# Interface replacements in a minibinder against the RPRD1A CID domain

The target is the CID domain of human Regulation of nuclear pre-mRNA domain-containing protein 1A (RPRD1A). Its site is a mostly helical surface with a hydrophobic patch among polar and basic residues.

Target sequence: SAFSEAALEKKLSELSNSQQSVQTLSLWLIHHRKHSRPIVTVWERELRKAKPNRKLTFLYLANDVIQNSKRKGPEFTKDFAPVIVEAFKHVSSETDESCKKHLGRVLSIWEERSVYENDVLEQLKQALYGDK

Starting 94-residue minibinder: MTLLEKLHQELIYVAFAADLDELIERAREARERAEEYLEQIRERGERRAEYLGRRVLRLLERMERAEEEEYEDLDKELVYLVMDVVEEIKRERQ

Target L27, W28 and I30 form the patch, with H31 alongside. Q20, S21, Q23 and T24 make a polar stretch, and R71 and K72 supply positive charge. The binder engages mainly through helices 1 and 4.

All structures and outcomes are computed predictions, not measurements. Each trial modifies the parent, the best design so far, and is compared with it. Replacements are always in the binder.

## Trial 1

The replacements are R65->E, E67->V, K76->D and V82->A. In helix 4, K76 rests against target H31 and V82 against target L27; the other two lie outside the interface. Bearing these replacements, the binder is predicted to bind less strongly. D76 still meets H31, but A82 only grazes L27. Reduced hydrophobic packing may contribute, although no replacement is isolated.

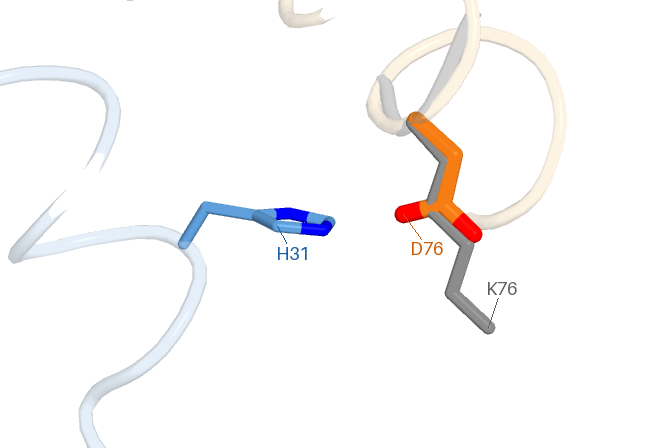
K76->D beside target H31, with the old side chain gray, the new one orange and target residues blue. In every panel, a dashed line is a polar contact in that particular model; the description keeps to bonds found in a majority of the models.

## Trial 2

M83->E and K90->E alter helix 4, where M83 covers target T24 and W28 and K90 forms a salt bridge with target E14. Where both are made, predicted affinity probably slips. E83 only brushes target S1 and W28, and E90 has no stable partner. Either the lost nonpolar cover or the lost charge pair could be responsible.

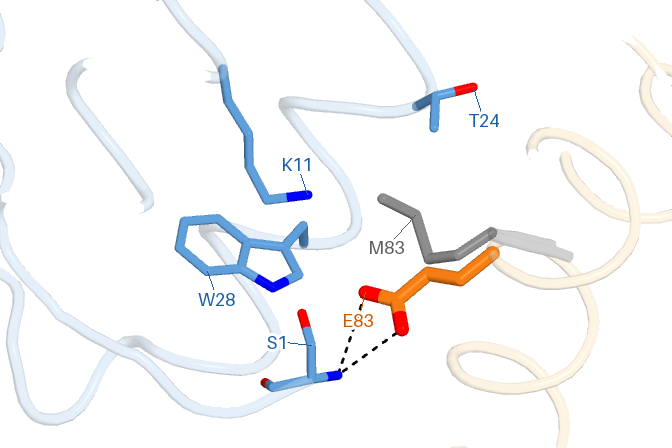
M83->E with target S1, K11, T24 and W28.

## Trial 3

D75->E lengthens a helix 4 acid paired with target K72, and Y80->H changes a ring that skims target S1. In the prediction, the pair seems to help binding, and both are carried forward. E75 keeps the salt bridge and H80 remains marginal, so the contacts do not explain the gain.

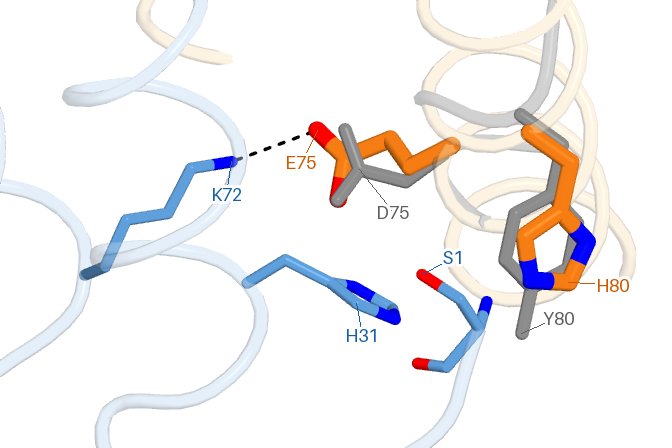
D75->E and Y80->H with target S1, H31 and K72.

## Trial 4

H8->I replaces a helix 1 residue that lies against target Q20 and hydrogen-bonds to T24. V79->F enlarges a helix 4 residue touching target L27 and H31. With both, the binder is expected to bind with about unchanged strength, and the parent stays. F79 contacts target S1 and W28 as well, while I8 gives up the hydrogen bond. The effects may cancel.

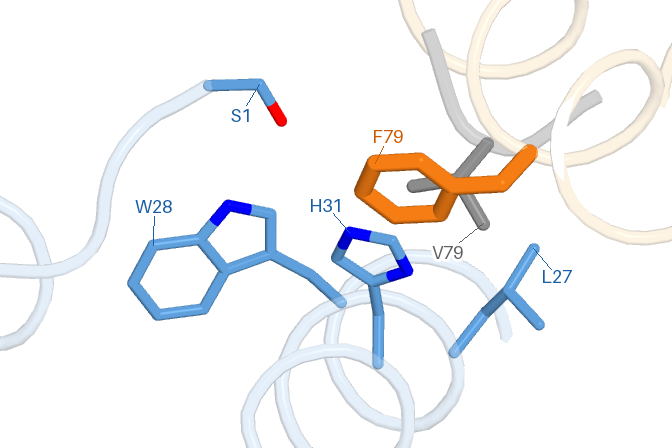
V79->F with target S1, L27, W28 and H31.

## Trial 5

This trial combines A18->S, V79->Y, H80->Y and M83->E. Loop residue A18 lightly touches target R71, and H80 target S1; V79 and M83 together cover target T24, L27, W28 and H31. Where these replacements are made, computed affinity drops. S18 hydrogen-bonds to R71 through its backbone, and Y79 and E83 both bond to S1. These polar contacts may be a poor exchange for methionine's packing against T24 and W28.

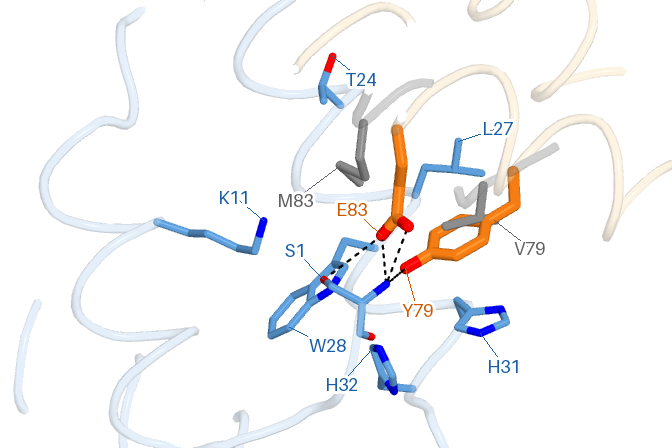
V79->Y and M83->E near target S1, T24, L27, W28 and H31.

## Trial 6

The replacements are R48->A, L78->A, V82->A and V86->L. R48 and L78 have no lasting target contact; in helix 4, V82 meets target L27 and V86 just reaches target T24. The modelled set appears to help binding and becomes the parent. L86 spreads across target Q20, S21 and T24, while A82 makes only light contact. Leucine's longer reach is a plausible cause, though binder I12, F16 and A17 also gain contacts.

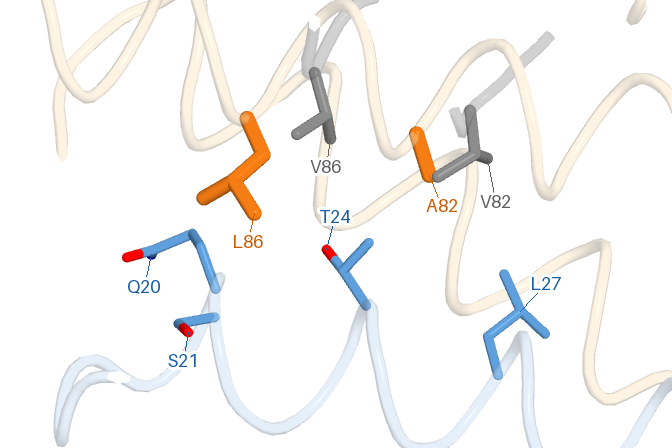
V86->L and V82->A with target Q20, S21, T24 and L27.

## Trial 7

H8->D, E10->Q, E75->M and A82->V are made together. H8 engages target Q20 and T24, E75 pairs with target K72, A82 skims target T24 and L27, and E10 has no partner. Bearing this set, the binder has about the same predicted strength, and the parent is retained. V82 sits more fully against T24 and L27, perhaps offsetting the hydrogen bond lost at position 8 and the salt bridge lost at 75.

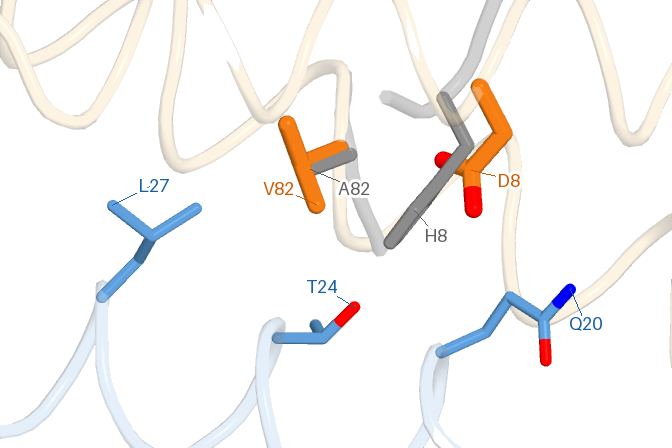
A82->V and H8->D with target Q20, T24 and L27.

## Trial 8

D21->E and D73->E, both outside the interface, accompany K76->D and L86->V. K76 touches target H31, and L86 spans target Q20, S21 and T24. Where these are made, modelled affinity falls. D76 hydrogen-bonds to H31 and the backbone of target S1, but V86 no longer reaches S21. The shorter side chain at 86 may be the cost, although aspartate at 76 is also a candidate.

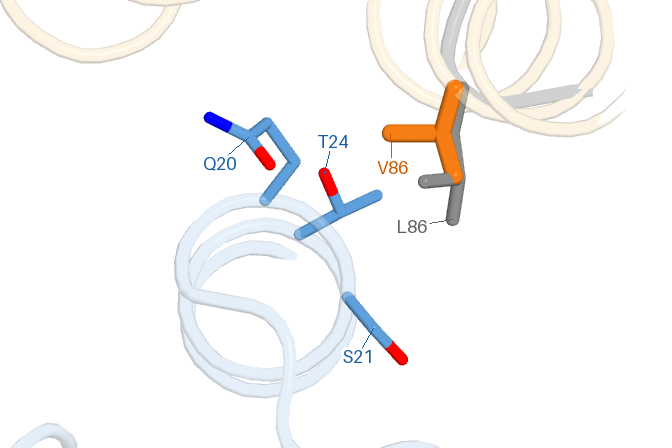
L86->V with target Q20, S21 and T24.

## Trial 9

E36->R in helix 2 and E70->D in helix 4 change residues without persistent target contact. The pair seems neutral for predicted binding and is not kept. Neither new residue engages the target, which likely explains why even a charge reversal matters little.

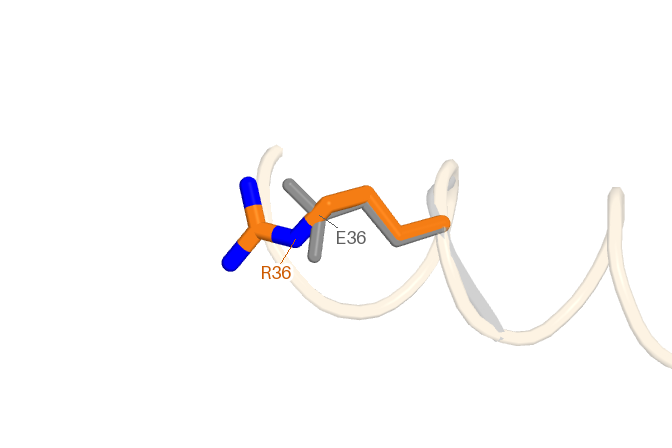
E36->R, with no target residue close enough to be drawn.

## Trial 10

The replacements are L7->A, H8->Y, K76->E and A82->V. L7 has no target partner, H8 meets target Q20 and T24, K76 meets target H31, and A82 grazes target T24 and L27. Carrying these, the binder is expected to bind less strongly. Y8 adds a hydrogen bond to the Q20 backbone and V82 packs more fully. However, binder I12, M83 and L86 lose contact with target L27, T24 and S21, respectively, suggesting a disturbed fit.

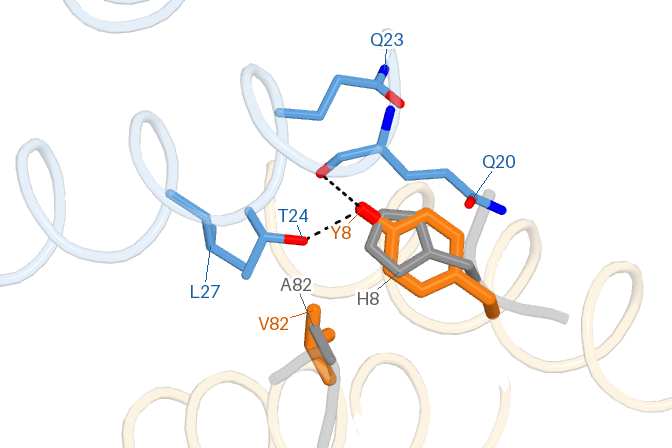
H8->Y and A82->V with target Q20, Q23, T24 and L27.

## Trial 11

L7->A, K76->E and A82->V recur from the same parent, now with L86->V, which shortens the residue covering target Q20, S21 and T24. Where this set is made, predicted affinity declines. V86 retains only T24, and binder I12 and V79 lose their respective packing against target L27 and W28. This again suggests that reach at 86 matters, but the replacements shared with trial 10 may contribute.

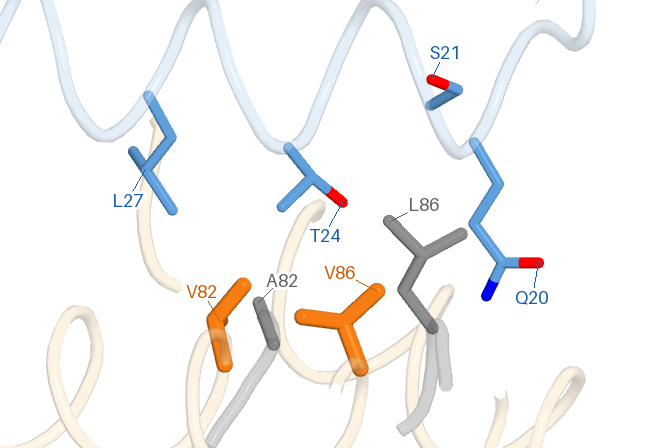
L86->V and A82->V with target Q20, S21, T24 and L27.

## Trial 12

This trial makes H8->Y, A78->V, M83->Q and L86->T. H8, M83 and L86 converge on target T24, with M83 also meeting target W28; A78 makes no stable contact. As computed, the combination seems to hurt binding. Y8 and T86 hydrogen-bond to T24, but Q83 loses W28 and T86 loses target S21. Polar side chains at 83 and 86 appear to substitute poorly for hydrophobic cover.

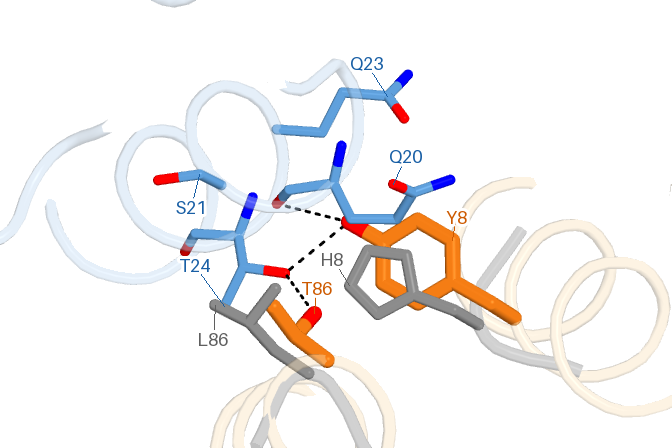
H8->Y and L86->T with target Q20, S21, Q23 and T24.

## Trial 13

The replacements are E22->Q, K76->N, H80->Y and L86->V. In this parent, helix 2 residue E22 forms a salt bridge with target R71. K76 touches target H31, H80 bonds to the target S1 backbone, and L86 covers the polar stretch. Bearing these changes, the binder is predicted to bind far less strongly. N76 and Y80 add hydrogen bonds to target H31 and W28, but Q22 loses R71 and V86 keeps only target Q20. Weakening two separate regions together may explain the large drop.

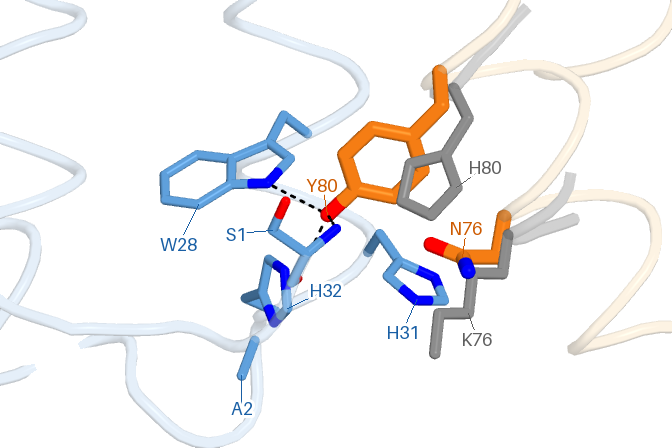
H80->Y and K76->N with target S1, A2, W28, H31 and H32.

## Trial 14

I12->A, A15->W and F16->Y alter helix 1 residues that all touch target L27, with F16 also reaching target I30 and N68. R93->N replaces a helix 4 residue hydrogen-bonded to target Q20. Where these are made, expected affinity slips. W15 packs broadly and Y16 bonds to target S26 and D64, but A12 loses L27, Y16 loses I30 and N93 loses Q20. Binder E22 also loses its salt bridge. These losses presumably outweigh the additions.

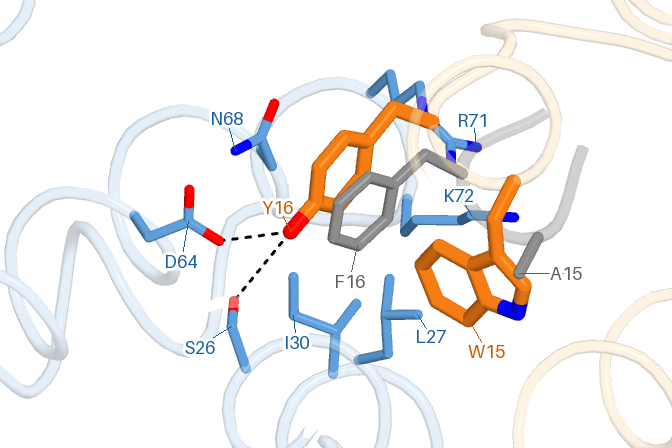
F16->Y and A15->W with target S26, L27, I30, D64, N68, R71 and K72.

## Trial 15

The replacements are R31->K, L60->I, K76->E and K90->E. Of the old residues, only K76 has a consistent partner, target H31. The set seems to help predicted binding slightly and is carried forward. E76 grazes target S1 and H31, E90 grazes target S16 and S21, and binder F16 gains target S26. These small changes do not clearly explain the result.

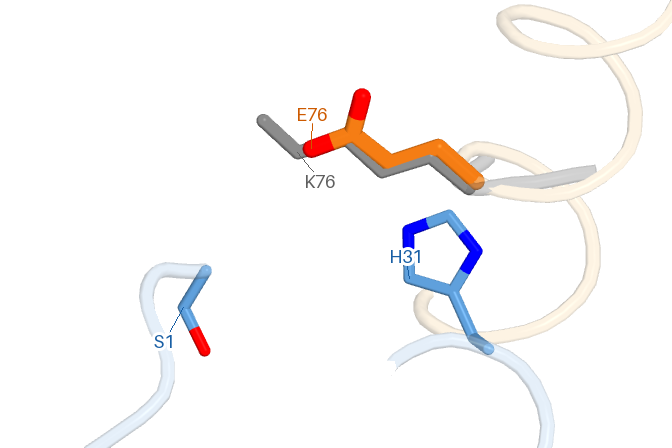
K76->E with target S1 and H31.

## What the predictions favor

The best design comes from trial 15 and includes the replacements from trials 3 and 6. Its predicted binding is far better than that of the starting design, and its interface is modelled with confidence.

Final sequence: MTLLEKLHQELIYVAFAADLDELIERAREAKERAEEYLEQIRERGERAAEYLGRRVLRLIERMERAEEEEYEDLEEEAVHLAMDVLEEIERERQ

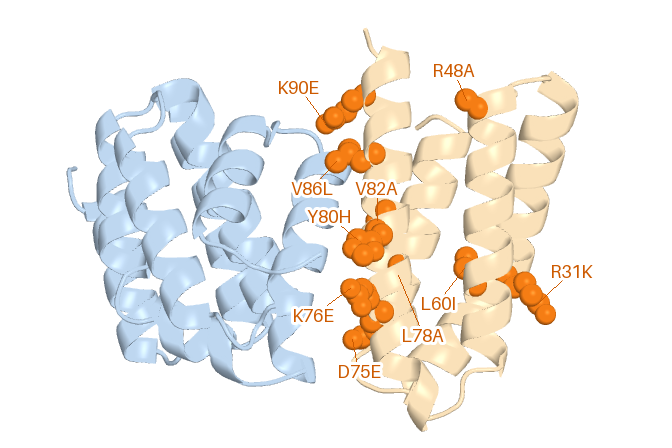
The final complex, with the target pale blue, the binder pale orange and side chains that differ from the start as orange spheres.

The predictions favor hydrophobic cover over target L27, W28 and I30, supplied by binder I12, A15, F16, V79 and M83. They also favor leucine at binder position 86, long enough to span target Q20, S21 and T24. Around this core, binder acids E22 and E75 complement target R71 and K72, while binder H8, H80 and R93 hydrogen-bond to target T24, S1 and Q20, respectively.

Changes to avoid are glutamate or glutamine at binder position 83, shorter side chains at 86, and possibly loss of the acid at 22, although each is tested only alongside other replacements. Position 82 accepts alanine or valine, and acids at 76 give mixed results. Extra hydrogen bonds or larger aromatic rings bring no predicted gain in designs that also give up existing packing.